Q: An aspartate lies among histidine, phenylalanine and tyrosine side chains on the strands of this target, the FDX-ACB domain of the phenylalanine--tRNA ligase beta subunit from Corynebacterium efficiens. The binder facing it is a 121-residue nanobody.

Target sequence: SAFPALHQDIALVVDETVPAEQVRAVVEEGAGELVETVELFDVYRSEQLGEGKKSLAFSLLFRAPDRTLTDEEANVARLAAAELAKERLGAEMR

Starting nanobody: EVQLVESGGGVVQPGGSLRLSCAASGFTISDFVMYWYRQAAGIERELIARISPTGGTEYVDSVKGRFTISRDNSENTMYLQMNSLRAEDTGLYYCAARDLGGLLGGDGMYWGQGTLVTVSS

The two are predicted to dock like this:
């Protein structure tokens, strides 16, 4: 596509036992057709998250073949991804 | 109170270099994902570089090999070294921080006010 990509990050807290790739795949599914890539770039652990929890940071790149996306369009997709991750995996968005 | 203060912007000729600074207060930068974004007139902000708590870095293709993100944890300051500057690098440069641990609450993203970089011939 000749149109620029629009970047968003999402942070999701899951149980330590949930594989990061499973979360990535659900995020990709929930973000829908505008998402081009979903990439894990950090894993964060602390006492403040609670015992047995981890925070997974994903980079989402959105692109449309026929227009420049707005921040609002990308944010709707990001929130849909978070909602699916919550439903399927018990993930909580940060 | 969380604050991010950018500095180092200015006017530079194509091919020149600038180093931007982002001084952070109210949190420890090594606990956060730290970012540089830029915004040209009439365009949405775009991510150009990030550095994660573990020190991993990422860049968009248009700046790879020319820009370097770094941080000095003892000064709680992030930097962007910009070399081989081009006219299309002109814009307002923002630092930003994402709170991976929910240490500060809110939506987890904090922004500076920006520093202007102008690349003109």
């Amino acid at each position: 596509s000749a149109f620029p990509a629009l970047h968003q990050d999402i942070a999701l807290v899951v149980d330590e036992t949930v594989p990061a790739e499973q979360v990535r795949a659900v995020v990709e599914e929930g973000a829908g057709e505008l998402v081009e890539t979903v990439e894990l770039f950090d894993v964060y652990r602390s006492e403040q998250l609670g015992e047995g929890k981890k925070s997974l940071a994903f980079s989402l790149l959105f692109r449309a073949p026929d227009r420049t996306l707005t921040d609002e369009e990308a944010n709707v997709a990001r929130l849909a991804a978070a909602e699916l991750a919550k439903e399927r995996l018990g993930a909580e968005m940060r | 109170e969380v604050q991010l203060v950018e500095s180092g912007g200015g006017v530079v000729q194509p091919g020149g270099s600038l180093r931007l600074s982002c001084a952070a207060s109210g949190f420890t930068i090594s606990d956060f994902v730290m970012y540089w974004y830029r915004q040209a007139a009439g365009i949405e902000r775009e991510l150009i570089a990030r550095i994660s708590p573990t020190g991993g870095t990422e860049y968009v293709d248009s700046v790879k090999g020319r820009f370097t993100i770094s941080r000095d944890n003892s000064e709680n300051t992030m930097y962007l070294q910009m070399n081989s500057l081009r006219a299309e690098d002109t814009g307002l440069y923002y630092c930003a921080a994402r709170d991976l641990g929910g240490l500060l609450g809110g939506d987890g993203m904090y922004w500076g006010q920006g520093t202007l970089v102008t690349v003109s011939s």

What kind of evidence is there for comparing its variants?

A: Every structure and outcome here is computed, and none comes from a binding measurement. Numbering runs sequentially along each chain, without an antibody scheme, which makes that target aspartate D9. Each trial is compared with the current lead, initially the starting nanobody.

Q: Tell me if V33Y/G102Q compromises binding.

A: No, predicted binding is intact and about the same, so the current lead stays. In CDR1, V33 rests against target F41. Y33 keeps that contact, reaches target A57 and hydrogen-bonds to D42, while CDR3 position 102 remains peripheral. Binder R50 loses its hydrogen bond to target S59 and binder L100 leaves A57, which may offset the additions.

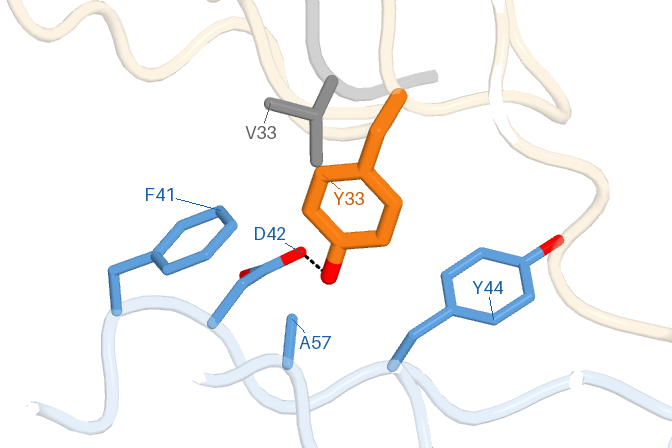
V33Y beside target F41, D42, Y44 and A57, with the old side chain gray, the new one orange and target residues blue. Here and below, any dashes link polar atoms that lie close in one sampled model; the text follows the consensus of the predictions, so the two can differ.

Q: Good or bad for binding: D31Y/R50N?

A: Bad, by prediction. D31 in CDR1 only grazes target Y44, whereas R50 in CDR2 forms a salt bridge with target D9 and lies against F41. The variant cannot be placed reliably. Losing that charge pair is a plausible cause, but the mutations are not separated.

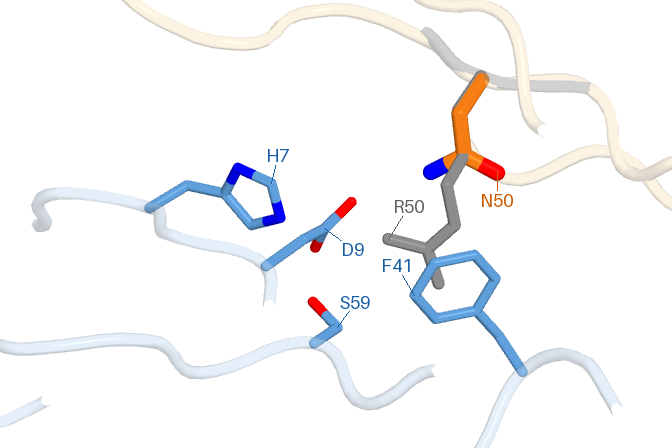
R50N, overlaid on the earlier design's pose, with target H7, D9, F41 and S59.

Q: Imagine the current lead with only Y35R/T54I changed. How would its affinity compare?

A: Its predicted affinity is lower. Y35 in CDR1 touches and hydrogen-bonds to target D9, while T54 in CDR2 hardly reaches target D42. Y35 has more to lose, but without a dependable model of the variant complex, neither mutation can take the blame.

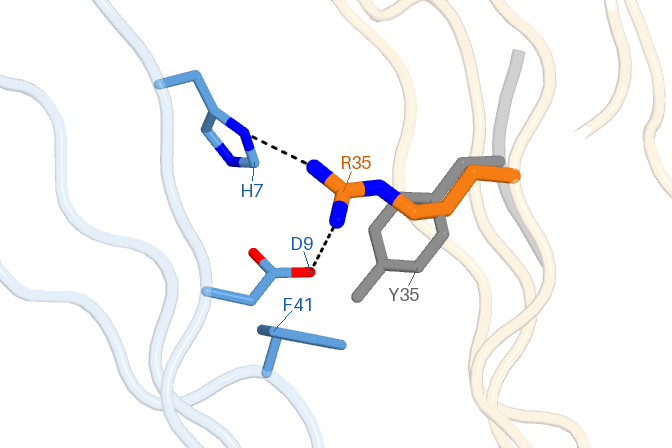
Y35R with target H7, D9 and F41.

Q: Would V33M be a gain or a loss for binding?

A: A predicted loss. Valine sits against target F41, and the methionine variant has no convincing placement. Since the larger tyrosine is tolerated alongside G102Q, size alone seems an unlikely reason, and the contacts leave this result unexplained.

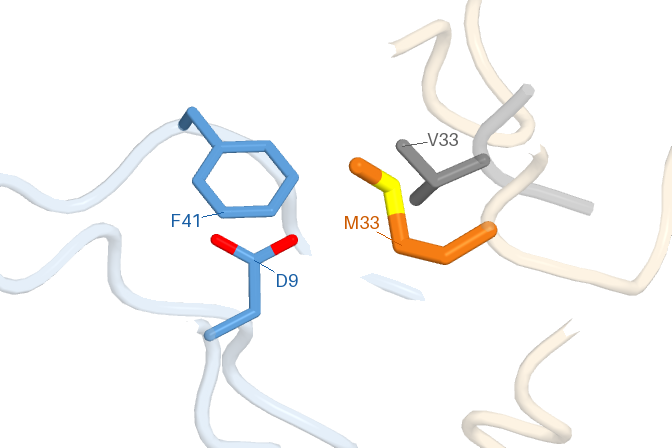
V33M with target D9 and F41.

Q: Is the P53T variant going to bind the target worse?

A: No, it is predicted to bind far better, and it becomes the current lead. P53 in CDR2 only brushes target D42. T53 hydrogen-bonds to D42 through backbone and side chain, and nestles against D42 and Y44. Threonine supplies a backbone NH and a hydroxyl that proline lacks, which probably suits the carboxylate. Elsewhere, binder D31 settles against target Y44 and the L103 backbone bonds to target Q48, although binder S52 and G101 give up hydrogen bonds.

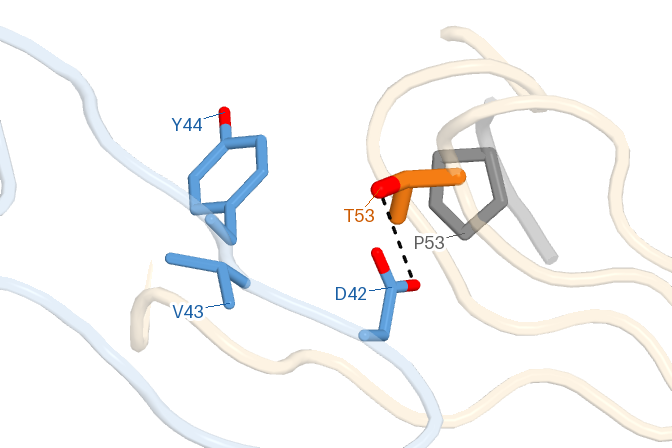
P53T with target D42, V43 and Y44.

Q: Is binding preserved in the Y35Q variant?

A: No, it is reduced in the prediction. Tyrosine both covers and hydrogen-bonds to target D9, whereas glutamine scarcely reaches it. Binder R50 also loses its salt bridge to D9, and binder R98 forms one instead. The tyrosine may help organize the side chains around this aspartate.

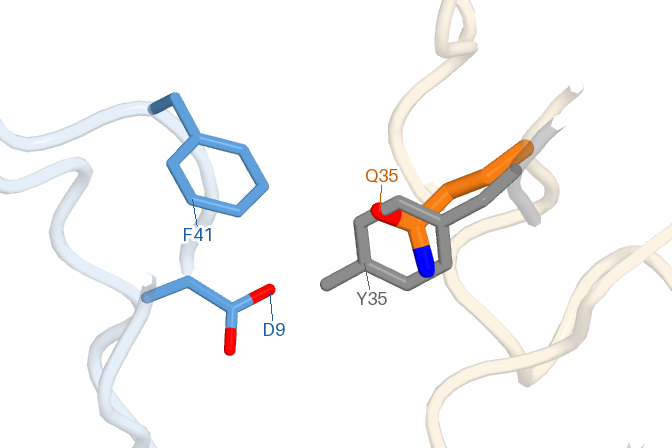
Y35Q with target D9 and F41.

Q: Tell me if L100F compromises binding.

A: Yes, modelled binding is compromised. L100 in CDR3 lies against target D42, Y44 and A57, with a backbone hydrogen bond to S55. Phenylalanine leaves D42 and spreads onto target D9, I10 and A11. CDR3 gains backbone hydrogen bonds, but binder D31 and S52 lose their packing on target Y44 and D42. The ring may fit only at the other loops' expense.

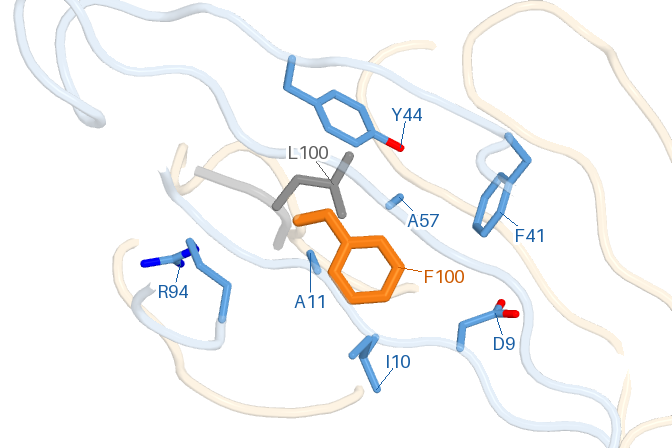
L100F with target residues including D9, I10, A11, Y44 and A57.

Q: Good or bad for binding: Y35R by itself?

A: Very bad, as computed. Tyrosine's contact with target D9 gives way to a complex with no trustworthy arrangement. Arginine might look like a natural partner for aspartate, but binder R50 already pairs with D9 and R98 is adjacent, so another long cation may crowd them.

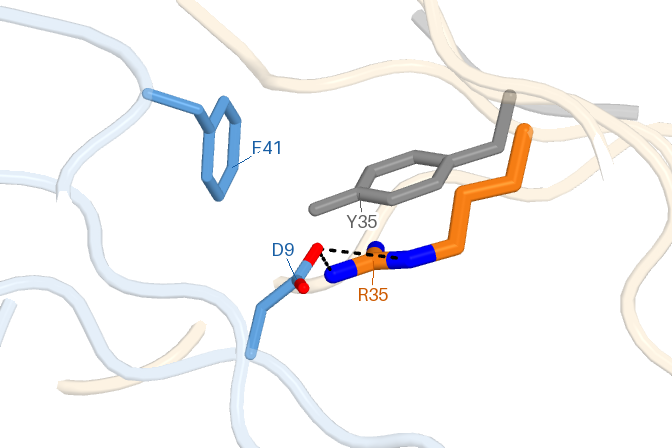
Y35R with target D9 and F41.

Q: Imagine a version differing from the current lead only by Y35H/S52L. How would its affinity compare?

A: Much lower affinity is expected. The shorter H35 makes no lasting target contact, giving up tyrosine's hydrogen bond to D9. In CDR2, L52 keeps serine's contact with target D42 and adds F41, while binder R98 comes away from D9. The loss agrees with the other Y35 replacements, though S52L may contribute.

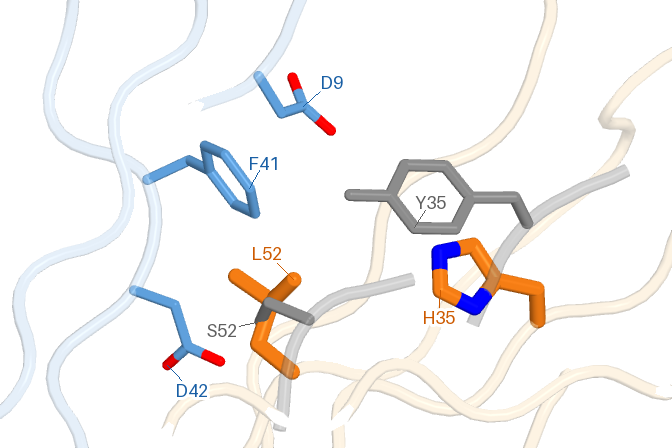
S52L and Y35H with target D9, F41 and D42.

Q: Would L100F/L103I be a gain or a loss?

A: A loss, in the prediction. F100 again extends toward target D9, I10 and A11, and binder D31, S52 and T53 lose some packing. L103, also in CDR3, leans on target Q48 and bonds to it through the backbone, while I103 only skims it. L100F is unfavorable alone, so the share owed to L103I is unclear.

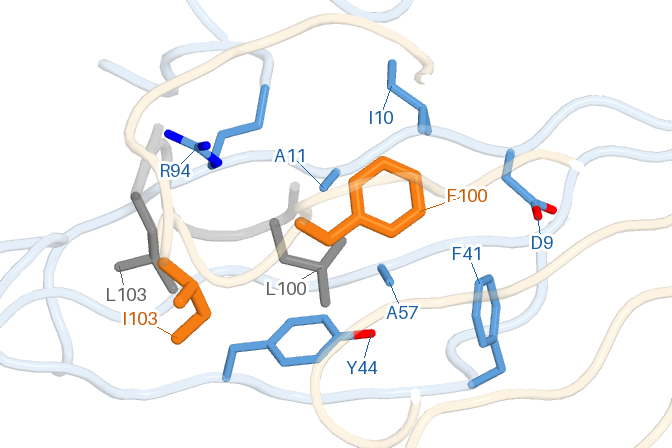
L100F and L103I with target residues including D9, I10, A11 and Y44.

Q: Is the D31F variant going to bind worse?

A: Yes, it is predicted to be worse. In the current lead, D31 touches target Y44 and hydrogen-bonds to it. Phenylalanine keeps the packing, but its side chain cannot make that bond. With no other contact changing, the polar interaction appears to be worth more than an aromatic neighbor.

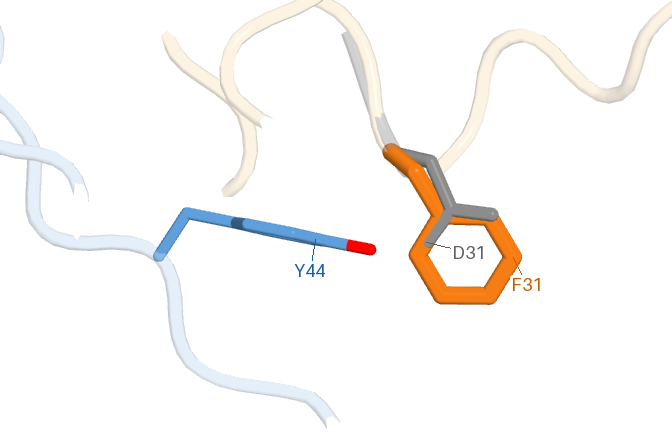
D31F with target Y44.

Q: Is binding preserved in the Y35D/T53R variant?

A: No, computed binding is greatly reduced. The mutations replace the binder's hydroxyl-bearing partners for target D9 and D42, and no reliable complex emerges. D35 would put a negative charge near D9, and R53 may be too long for threonine's place, but both explanations are inferences.

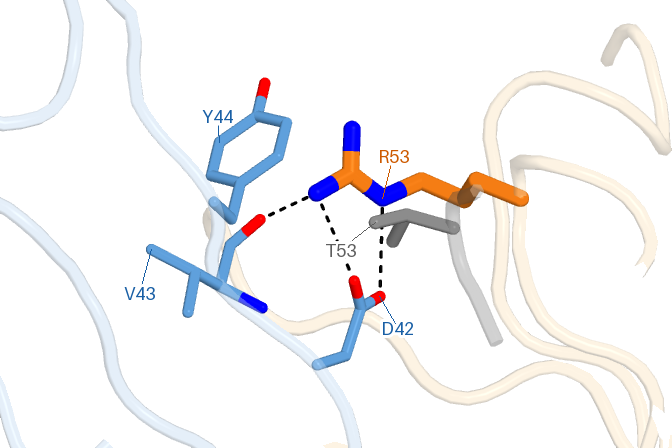
T53R with target D42, V43 and Y44.

Q: Tell me if E58F compromises binding.

A: It doesn't; it strengthens predicted binding, and F58 joins T53 in the current lead. E58 in CDR2 has no consistent partner, whereas phenylalanine rests against target H7. An aromatic ring suits the flat histidine side chain. Removing a negative charge that approaches target E39 in some models may also help.

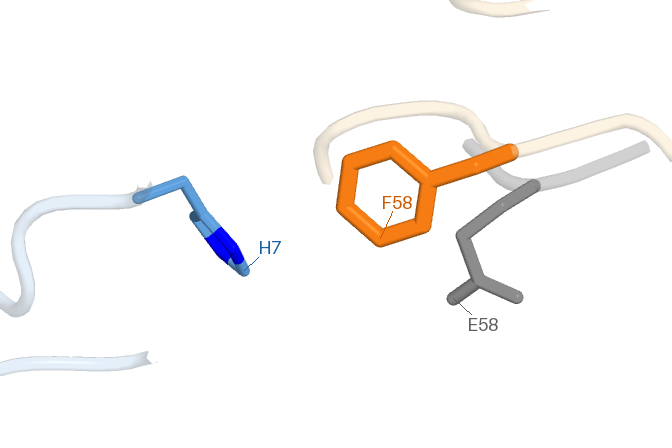
E58F with target H7.

Q: Good or bad for binding: G101V?

A: Neither, by prediction, so the mutation is not kept. G101 in CDR3 makes only glancing contacts. Valine fits against target Y44, Q48 and L49, and its backbone bonds to R94. Its neighbor L100, however, loses contact with target D42 and A57, so the loop seems to trade one patch for another.

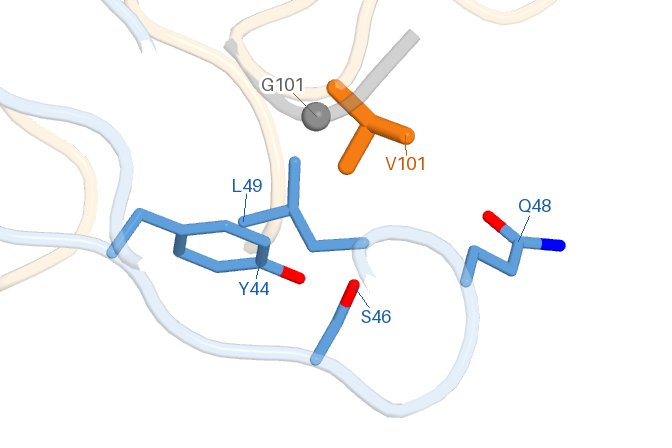
G101V with target Y44, S46, Q48 and L49.

Q: Imagine the current lead carrying D31T/R50Y. How would its affinity compare?

A: The modelled affinity is far lower. T31 still touches target Y44 but lacks the hydrogen bond, and Y50 still touches target F41 but lacks the salt bridge to D9. Binder T53 also slips off Y44, while binder R98 pairs with D9. Packing alone seems insufficient, though the cost cannot be divided between the mutations.

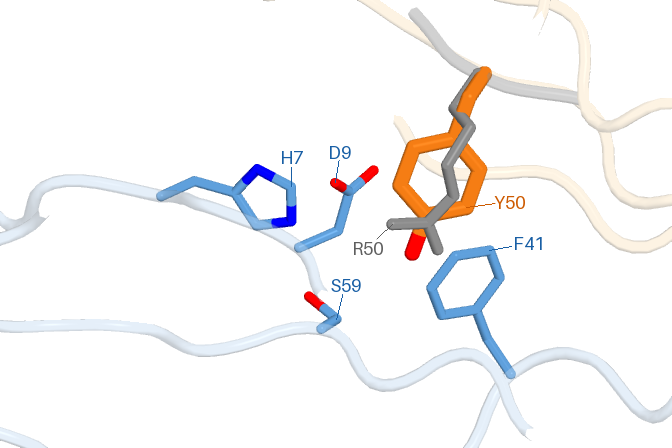
R50Y with target H7, D9, F41 and S59.

Q: Would T54R/L100I be a gain or a loss?

A: A predicted gain, and both mutations enter the current lead. Where T54 hardly meets target D42, R54 reaches the backbone of target V43 with a hydrogen bond, despite the like charge of target R45 nearby. I100 keeps leucine's contacts with target D42, Y44 and S55 and exchanges A57 for A11. Either the added bond or the reshaped aliphatic packing could be responsible, or both.

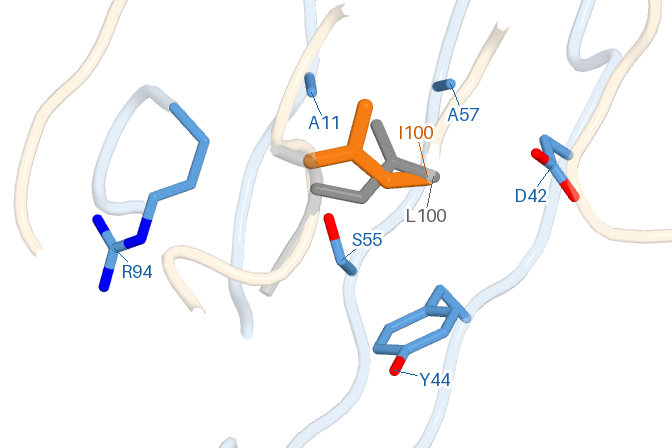
L100I with target A11, D42, Y44, S55, A57 and R94.

Q: Is the I100F variant going to bind worse?

A: Yes, far worse in the prediction. The ring leaves target D42 and adds D9, I10 and A57, with new CDR3 backbone bonds to target S46 and R94. Meanwhile, binder D31 loses its hold on target Y44, and binder R54 its bond to V43. Every F100 variant loses the D31 packing, suggesting that the ring unsettles the interface beyond its own loop.

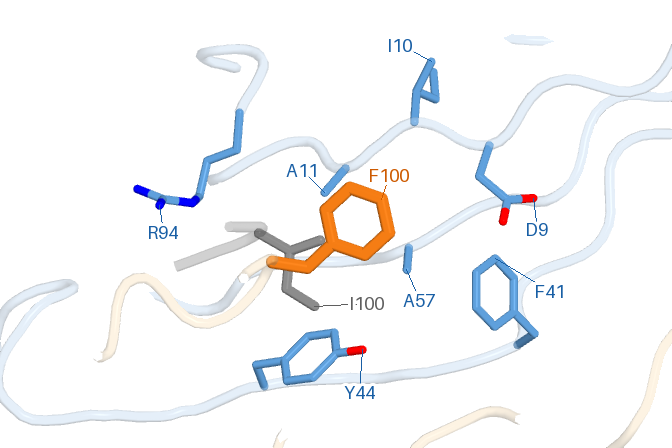
I100F with target residues including D9, I10, A11, Y44 and R94.

Q: Is binding preserved in the R50M variant?

A: No, it is expected to fall sharply. Methionine keeps arginine's contact with target F41 and adds H7, but cannot form the salt bridge to D9. Binder R54 also loses its bond to target V43. Binder R98 again pairs with D9 without rescuing the design, so the positive charge appears to matter specifically at position 50.

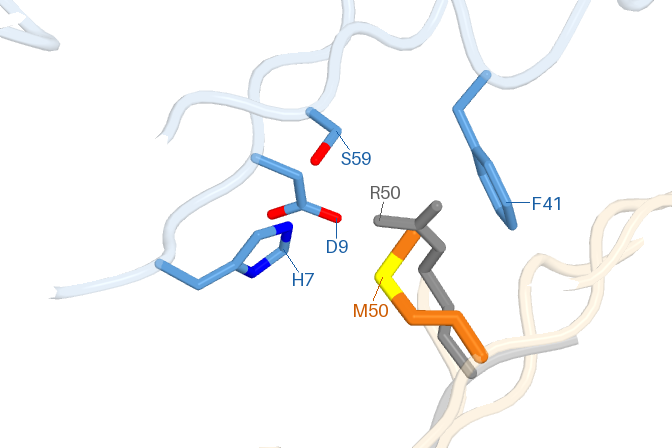
R50M with target H7, D9, F41 and S59.

Q: Tell me if V33K/F58Q compromises binding.

A: Yes, predicted binding is severely compromised. In the current lead, V33 meets target F41 and binder F58 meets target H7; the variant's position on the target is uncertain. A charge beside F41 and the removal of the ring beside H7 could each be costly, but this trial cannot distinguish them.

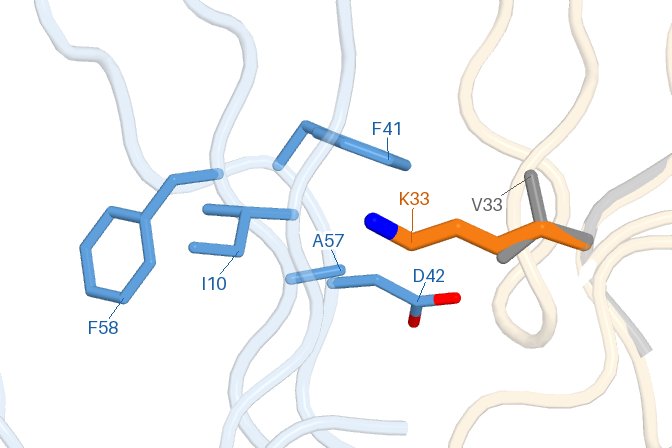
V33K, overlaid on the earlier design's pose, with target I10, F41, D42, A57 and the target's own F58.

Q: Which design comes out best overall?

A: The one carrying P53T/T54R/E58F/L100I. It is predicted to bind far better than the start, and its interface is modelled with confidence.

Final sequence: EVQLVESGGGVVQPGGSLRLSCAASGFTISDFVMYWYRQAAGIERELIARISTRGGTFYVDSVKGRFTISRDNSENTMYLQMNSLRAEDTGLYYCAARDIGGLLGGDGMYWGQGTLVTVSS

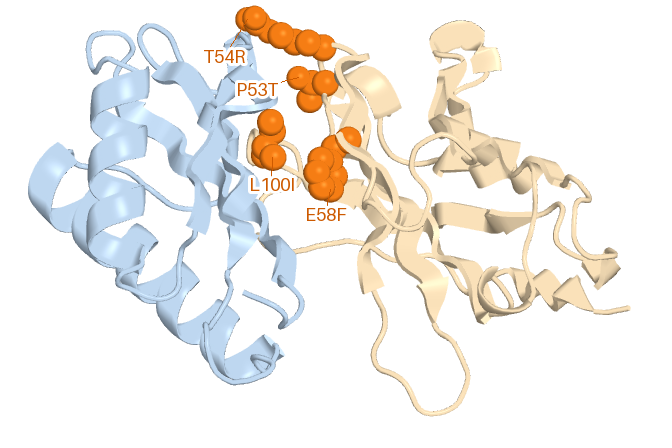
The whole final complex, with the target pale blue, the binder pale orange and side chains that differ from the start as orange spheres.

Q: What does this target want from a binder?

A: The predictions favor well-placed polar partners for the aspartates on its strands. Target D9 is best served by binder Y35 and R50. Target D42 suits threonine at binder position 53, which offers backbone and side-chain hydrogen bonds and gives the largest predicted improvement.

Around these, the models favor a hydrogen-bonding aspartate at binder position 31 for target Y44, valine at 33 against target F41, and an aromatic ring at 58 against target H7. Position 100 suits a branched aliphatic side chain, with isoleucine there and arginine at 54 supported only as a pair.

They argue against replacing binder Y35 or R50, against methionine at 33, and against phenylalanine at 31 or 100. Extra packing brings no predicted benefit in these trials when it displaces contacts the binder already makes.